# Fitting a minibinder to the surface of a sporulation protein

The surface covered by this binder lies along a helix of the Stage 0 sporulation protein A homolog from Eubacteriales and extends onto a neighboring proline-containing loop. It offers methionines, a phenylalanine and a leucine, with charged side chains among and around them.

Target sequence: MALIIITDDEPMNLRMTEFLLCKNGYDNIIKARSGEECLSFAPEADLILMDVMMPSMDGLQTFHRLRETGLDTPVVFLTSSEDEETLTEIEATGSDMVSKPFSPEELIASVRKALGEE

Starting minibinder, 85 residues: MLEKVKKRLGLDDFELIKEIYLDDGTVHTIYSKIADGKRYQLVVVRDEKDENKFMLILFNDKGDALMLAIFKDNELRVYPFEPHR

In silico complex, binder last:
Amino acid sequence: MALIIITDDEPMNLRMTEFLLCKNGYDNIIKARSGEECLSFAPEADLILMDVMMPSMDGLQTFHRLRETGLDTPVVFLTSSEDEETLTEIEATGSDMVSKPFSPEELIASVRKALGEE
Amino acid sequence: MLEKVKKRLGLDDFELIKEIYLDDGTVHTIYSKIADGKRYQLVVVRDEKDENKFMLILFNDKGDALMLAIFKDNELRVYPFEPHR
């Protein structure tokens, strides 16, 4: 059973993403409300869904700290209308991204790909 | 706005069963109706502090989600689901 962290500072986004994951058989979920919380749970995770725009520590900062600690956990970024510089930085990580508002199908396809379940 | 969305989607004839305030700042409102001898449930999840951020999930009598509707930023998005086989 894959352990998935969903990271977003908005509770409604966490509830929506959790619902979609559970509906598709991914029911081992940790909801993190900040980058700092995400990092605290990260050693146990098989996949991290990472909102980009968060107060204090954003998703890219969180990603870089994750890699600095030596974890290679797959990350899928959840993006909104980001400027070109931010999108370029996300692409440079080599991680997949899904634009918000995402369709259920887009989210689940990215999750399956990141977990190697194609 | 919730009531306008419910009416637009044909979901305004459900009976309120209960409302649950959660410590993460969301509110879950459970509605039910019986149609053709089957009990359907409508679950509304909303932001406690912003009544214009909510989602609706319609369930059939077997607990399968039939539809997800999301209202945010004055925009409604609706996703129908196929019943599980």
């Amino acid at each position: 059973m894959a352990l998935i962290i969903i990271t977003d500072d908005e509770p409604m986004n966490l509830r929506m993403t959790e619902f979609l994951l559970c509906k598709n058989g991914y029911d081992n979920i940790i909801k993190a409300r900040s980058g700092e919380e995400c990092l605290s749970f990260a050693p146990e995770a098989d996949l991290i869904l990472m909102d980009v725009m968060m107060p204090s520590m954003d998703g890219l900062q969180t990603f870089h700290r994750l890699r600095e600690t030596g974890l290679d956990t797959p990350v899928v970024f959840l993006t909104s209308s980001e400027d070109e510089e931010t999108l370029t930085e996300i692409e440079a990580t080599g991680s997949d991204m899904v634009s918000k508002p995402f369709s259920p199908e887009e989210l689940i396809a990215s999750v399956r790909k990141a977990l190697g379940e194609e | 706005m919730l009531e306008k969305v419910k009416k637009r989607l044909g979901l305004d004839d459900f009976e309120l069963i209960k409302e649950i305030y959660l410590d993460d700042g969301t509110v879950h409102t459970i509605y039910s109706k019986i149609a053709d001898g089957k009990r359907y449930q409508l679950v509304v999840v909303r932001d406690e502090k912003d009544e214009n951020k909510f989602m609706l999930i319609l369930f059939n009598d077997k607990g399968d989600a039939l539809m997800l509707a999301i209202f945010k930023d004055n925009e409604l998005r609706v996703y129908p689901f196929e019943p599980h086989r």

At the start, the binder laid its strands across the target's M12, R15, M16, F19 and L20, reaching E10 and the stretch from P101 to P104. Each variant was compared with its parent, the best design up to that point. All structures and binding changes here were computed by a model, and none was measured.

## 1. L22S

The binder's L22, on strand 1, only grazed the target's R15. When L22S was introduced into the parent, predicted binding improved. Serine grazed R15 too, so the contacts did not explain the gain. L22S was carried forward.

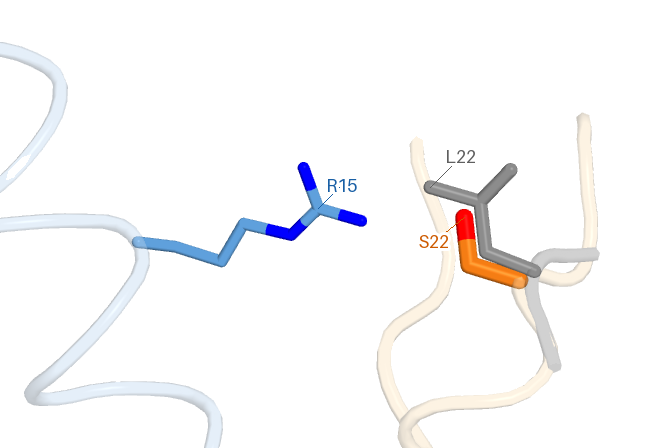
L22S beside the target's R15, with the old side chain in gray, the new one in orange and the target in blue. Dashes in these pictures mark polar contacts in a single prediction; only those that persist from model to model count as bonds in the text.

## 2. I57Y

On binder strand 4, I57 rested against the target's F19. I57Y was predicted to make a much looser binder. Tyrosine lay against M16 instead, and the binder adopted a different pose, suggesting that this parent's arrangement could not accommodate the larger ring. The parent stayed.

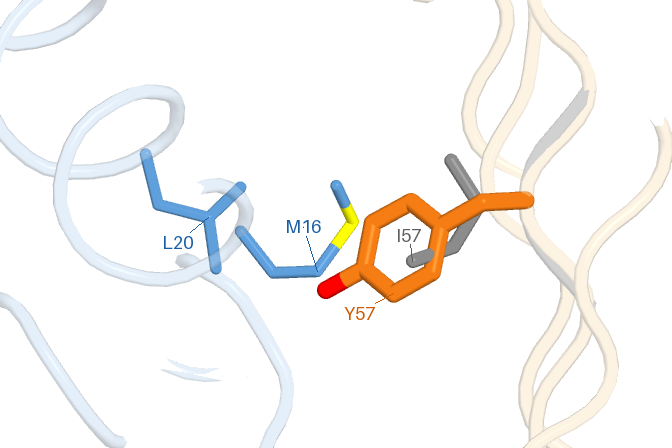
I57Y near the target's M16 and L20, with the old binder laid onto the new pose.

## 3. H28L

The binder's H28, on strand 2, leaned on the target's R15. For H28L, the prediction was tighter binding than the parent's. Leucine touched both R15 and F19, and its nonpolar side chain plausibly suited the arginine's hydrocarbon stem and the phenylalanine ring.

The pose also shifted. Binder T26 reached M12, V43 reached F19, and D24 moved its salt bridge from R15 to K31, while M55 left R15 and I57 left F19. The parent now carried L22S+H28L.

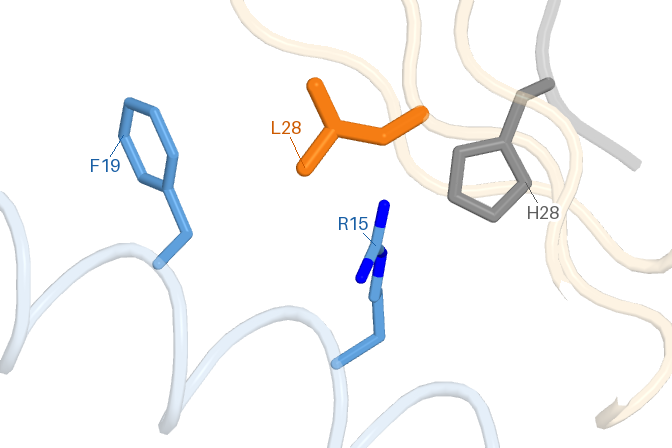
H28L with the target's R15 and F19.

## 4. L68Q

In the shifted pose, L68 on binder strand 5 just brushed the target's P101. Introducing L68Q left predicted binding essentially unchanged. Glutamine brushed F102, while binder V43 gained M16 and I57 traded P104 for L20. Position 68 was probably too peripheral for its polarity to matter, and the substitution was not kept.

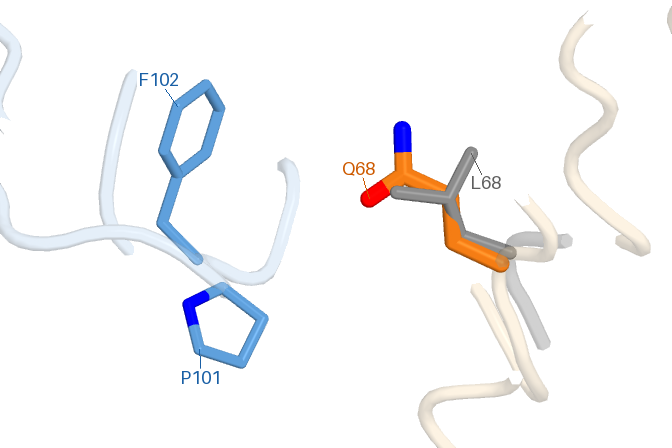
L68Q with the target's P101 and F102.

## 5. K6L

K6, in the binder's first helix, had no lasting contact with the target. K6L was predicted to make the binder neither tighter nor looser. Leucine also stayed clear of the target, which likely explained the result. The parent was retained.

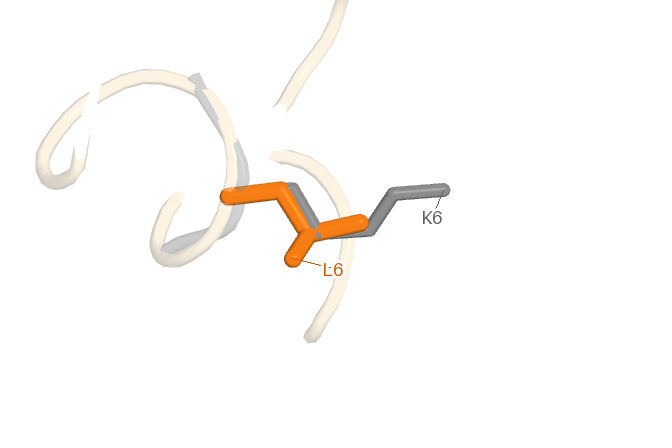
K6L, with no target residue close enough to draw.

## 6. Y79D

Y79, on binder strand 6, lay against the target's P101. Y79D came out with far weaker predicted binding. Aspartate still touched P101, and binder I20 and T26 even gained hydrogen bonds to R15. Aromatic rings pair well with proline, so a small, charged group that prefers water was probably a poor replacement. Tyrosine stayed.

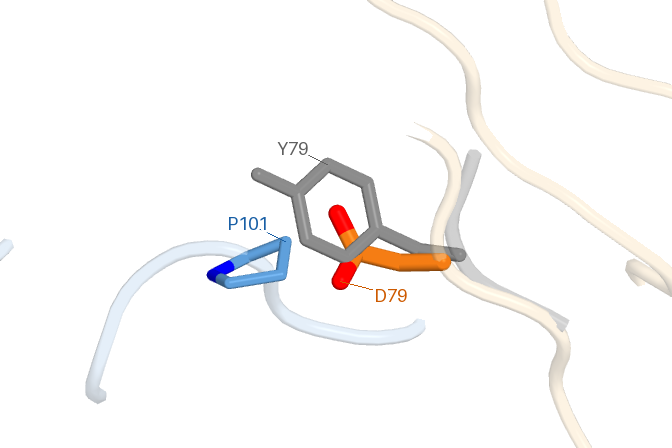
Y79D with the target's P101.

## 7. I20T

The binder's I20, on strand 1, made only glancing contact with the target's R15. With I20T introduced, modelled binding remained about the same. Residue 20 gained a backbone hydrogen bond to R15, and binder T26 also hydrogen-bonded to that arginine. Such bonds replace bonds to water, which may be why they brought no net benefit. The substitution was set aside.

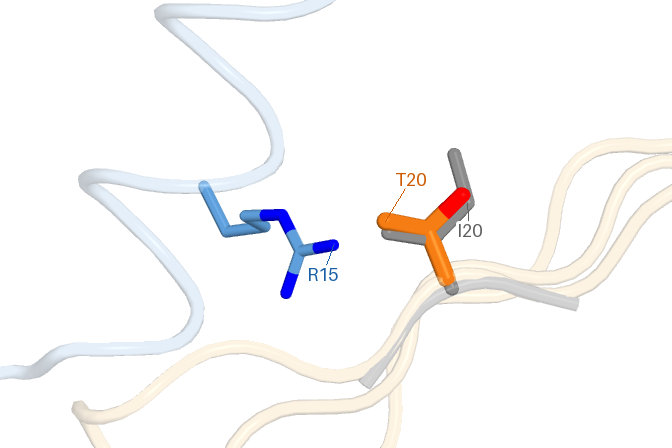
I20T with the target's R15.

## 8. K53R+F59H

The binder's loop residue K53 formed a salt bridge with the target's E10 and touched M12, while F59 on strand 4 covered F19, L20 and K23. K53R+F59H made the binder much looser in the prediction.

Arginine preserved the lysine's contacts, and binder L68 settled against P101. Histidine, however, exchanged the phenylalanine's packing for a hydrogen bond to K23. That lost nonpolar contact was the likelier cause, though this variant alone could not separate the substitutions. Neither was kept.

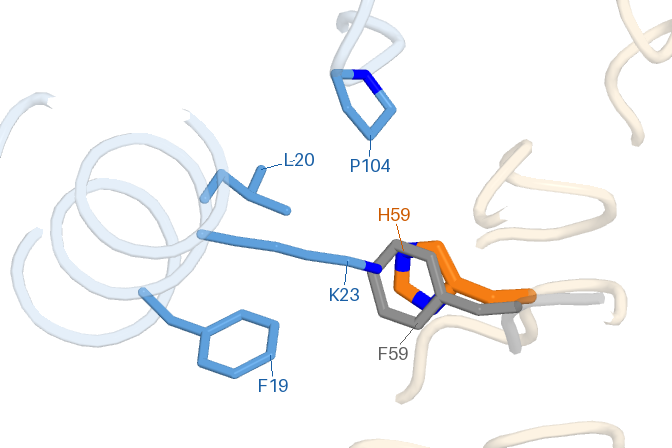
F59H with the target's F19, L20, K23 and P104.

## 9. M55Q

M55, on binder strand 4, sat against the target's M12 and M16. The computed binding of M55Q was on par with the parent's. Glutamine gave up that packing and hydrogen-bonded to N13, perhaps a roughly even trade. The parent kept methionine.

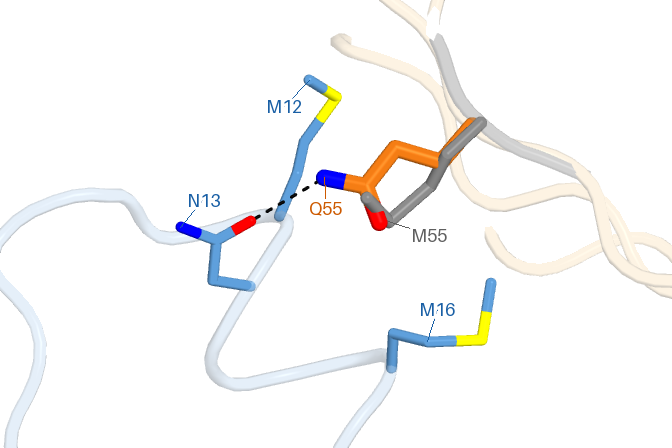
M55Q with the target's M12, N13 and M16.

## 10. F59L

The ring of binder F59 contacted the target's F19, L20 and K23. When F59L was introduced, predicted binding hardly moved. Leucine retained only K23, and binder D24 lost its contact with P11. The ring therefore seemed dispensable, at least when its replacement was nonpolar. The parent was unchanged.

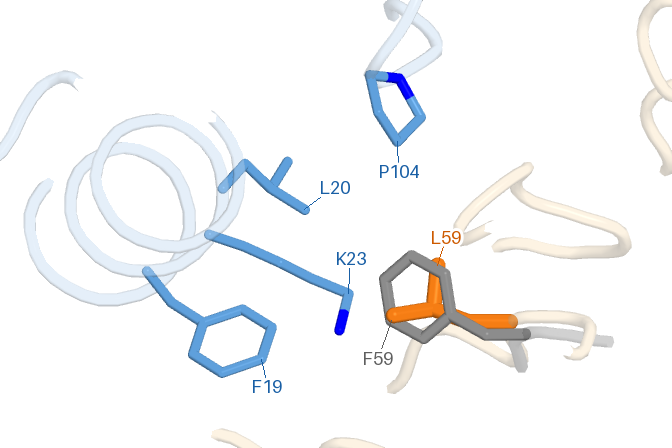
F59L with the target's F19, L20, K23 and P104.

## 11. L28Y

The binder's L28 nestled against the target's R15 and F19. L28Y was predicted to loosen binding sharply. The model could not place this variant with confidence, so its contacts were unknown. Tyrosine may have been too bulky for the space, and leucine stayed.

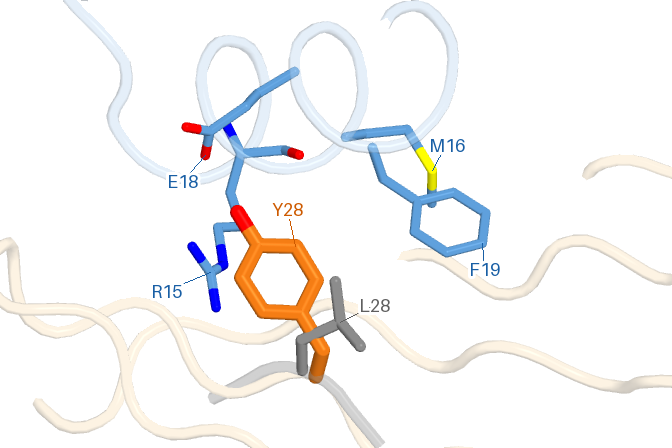
L28Y laid onto the parent's pose, with the target's R15, M16, E18 and F19.

## 12. K53R

Binder K53, which paired with the target's E10 and touched M12, was now changed alone. For K53R, predicted binding was level with the parent's. Arginine kept both contacts, as expected of another long, positive side chain. It was not adopted, but it pointed to F59H as the main source of the loss in variant 8.

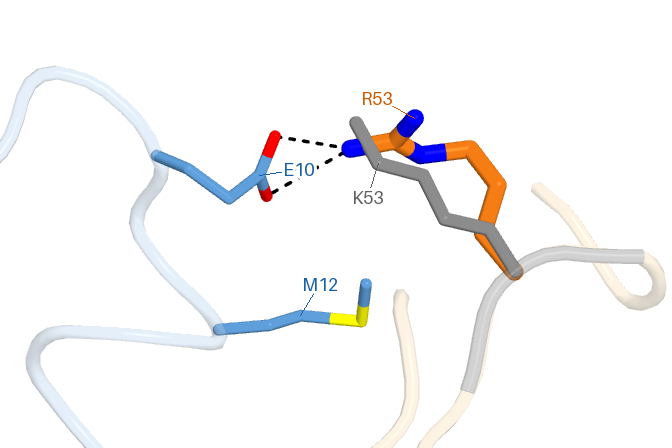
K53R with the target's E10 and M12.

## 13. S32E

S32, on binder strand 2, made no consistent contact with the target. Adding S32E left computed binding essentially where it was. Glutamate found no partner either, so its charge was presumably too remote to matter. The parent stood.

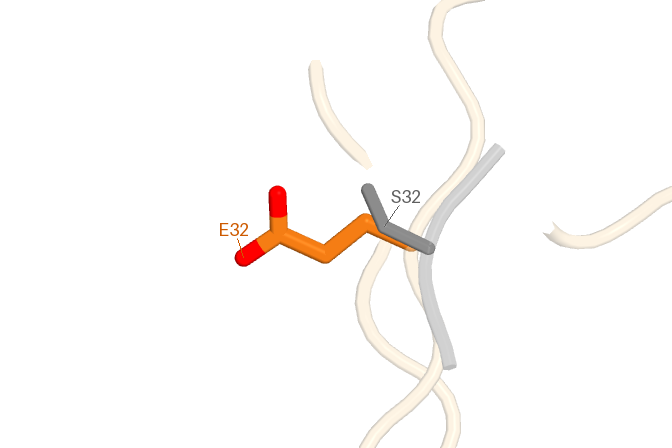
S32E, with no target residue near enough to show.

## 14. T26E

T26, also on binder strand 2, pressed against the target's P11 and M12. T26E was predicted to give a looser binder. Glutamate touched P11 and R15 but left M12, and binder D24 slipped off P11. No salt bridge to R15 appeared, so the new charge may have disturbed the packing without compensation. Threonine was retained.

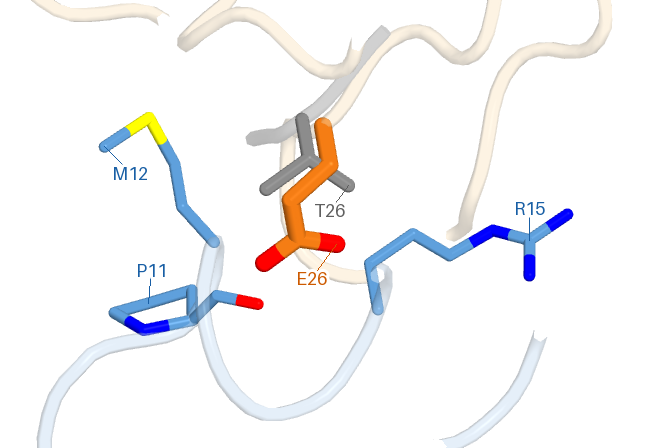
T26E with the target's P11, M12 and R15.

## 15. V45R+F59L

V45, on binder strand 3, was tucked among the target's M12, R15 and M16, while F59 met F19, L20 and K23. The prediction for V45R+F59L was far weaker binding, and no reliable pose emerged.

Because F59L alone had been tolerated, V45R was the likely cause. It would have pushed a long, positive side chain into a snug, largely nonpolar site beside the target's own arginine. The pair was discarded.

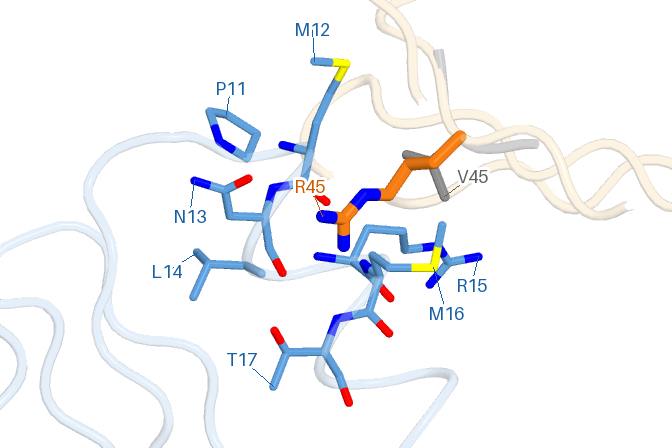
V45R laid onto the parent's pose, with the target's P11 through T17.

## 16. I57Y+D64Y

In this parent, binder I57 touched the target's M16 and P104, and the loop residue D64 sat near the similarly negative E105. When I57Y+D64Y was introduced, predicted binding improved.

Y57 contacted M16, L20 and P104 and hydrogen-bonded to the backbone of F102. Y64 lay against E105, presumably relieving the repulsion. Elsewhere on the binder, V43 gained M16, F59 gained P104, and A65 formed a backbone hydrogen bond to E105.

I57Y had fared badly in variant 2, before H28L shifted the pose. The shift may have made room for the ring, or D64Y may have supplied the benefit, since neither substitution was tested alone on this parent. Both were carried forward.

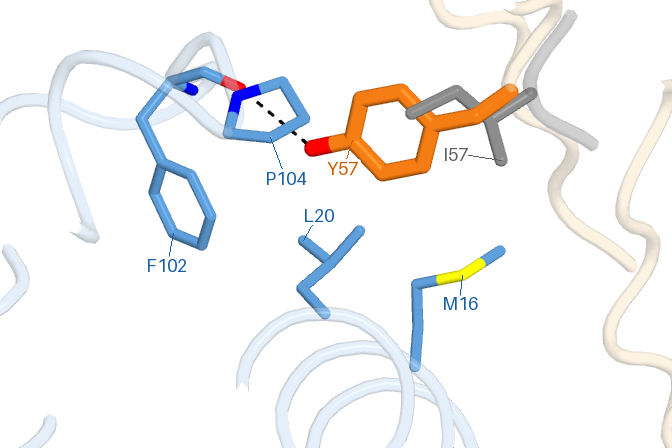
I57Y with the target's M16, L20, F102 and P104.

## 17. V43G+Y57W

V43, on binder strand 3, touched the target's M16 and F19, while Y57 met M16, L20 and P104 and bonded to the F102 backbone. V43G+Y57W was predicted to make a far looser binder.

Glycine scarcely reached F19, and tryptophan kept the packing but lost the hydrogen bond. Binder L28 also left R15, although I20 and T26 gained hydrogen bonds to it. A cavity at 43, the altered ring at 57, or both could have been responsible. The parent stayed.

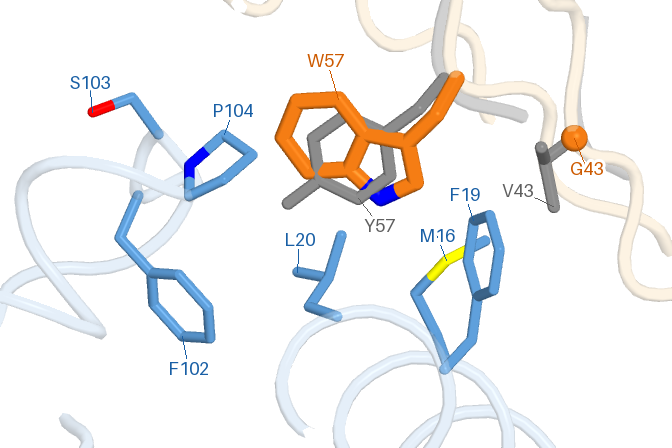
V43G+Y57W with the target's M16, F19, L20, F102, S103 and P104.

## 18. L28V

Binder L28 still spanned the target's R15 and F19. L28V came out weaker than the parent in predicted binding. Valine touched only R15, and binder F59 lost F19 too. The shorter side chain apparently could not reach across, so leucine was kept.

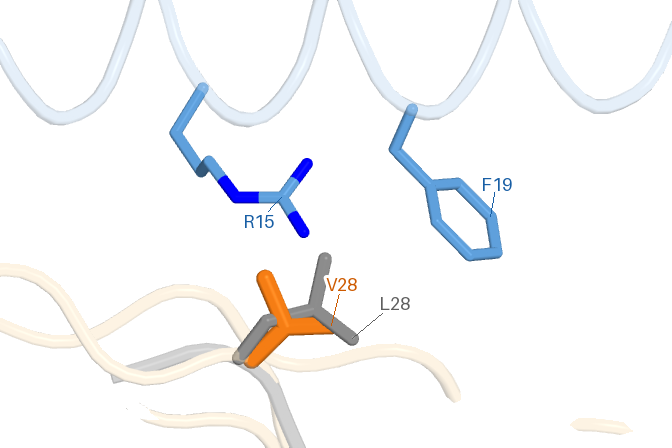
L28V with the target's R15 and F19.

## What this target wants from a binder

The best design was variant 16, carrying L22S+H28L+I57Y+D64Y. Its predicted binding was far better than the starting design's, and its interface was modelled with confidence.

Final sequence: MLEKVKKRLGLDDFELIKEIYSDDGTVLTIYSKIADGKRYQLVVVRDEKDENKFMLYLFNDKGYALMLAIFKDNELRVYPFEPHR

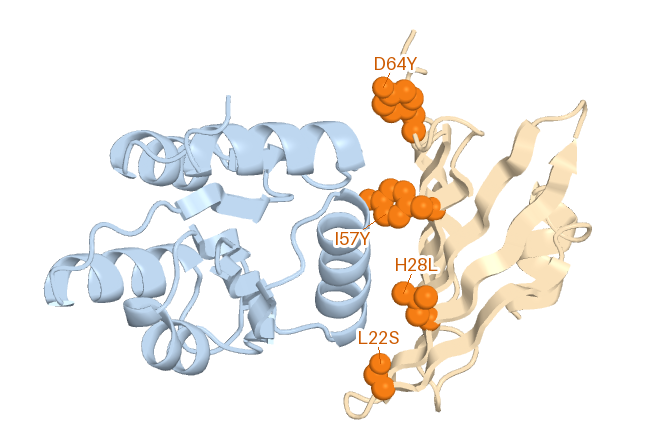
The final complex, with the target in pale blue, the binder in pale orange and the side chains that differ from the start as orange spheres.

The predictions favored closely fitted nonpolar side chains over the target's M12, R15, M16 and F19. At binder position 28, leucine did better than histidine, valine or tyrosine. Valines at 43 and 45 and threonine at 26 completed that cover, though the evidence for the valines came from paired substitutions. Position 59 accepted either phenylalanine or leucine.

Along the target's P101 to E105, the predictions favored tyrosines: Y79 against the proline, and Y57 and Y64 together, adding packing and a backbone hydrogen bond while removing a like-charge pairing. Lysine or arginine at 53 served opposite E10, and 55 and 68 tolerated glutamine. Serine was preferred to leucine at 22 for no evident reason.

The changes to avoid, by these predictions, were new charges at packed positions such as 26, 45 and 79, histidine at 59, and glycine at 43 combined with tryptophan at 57. Extra hydrogen bonds to the target's R15 never came with a predicted improvement, so preserving the nonpolar fit looked like the better priority.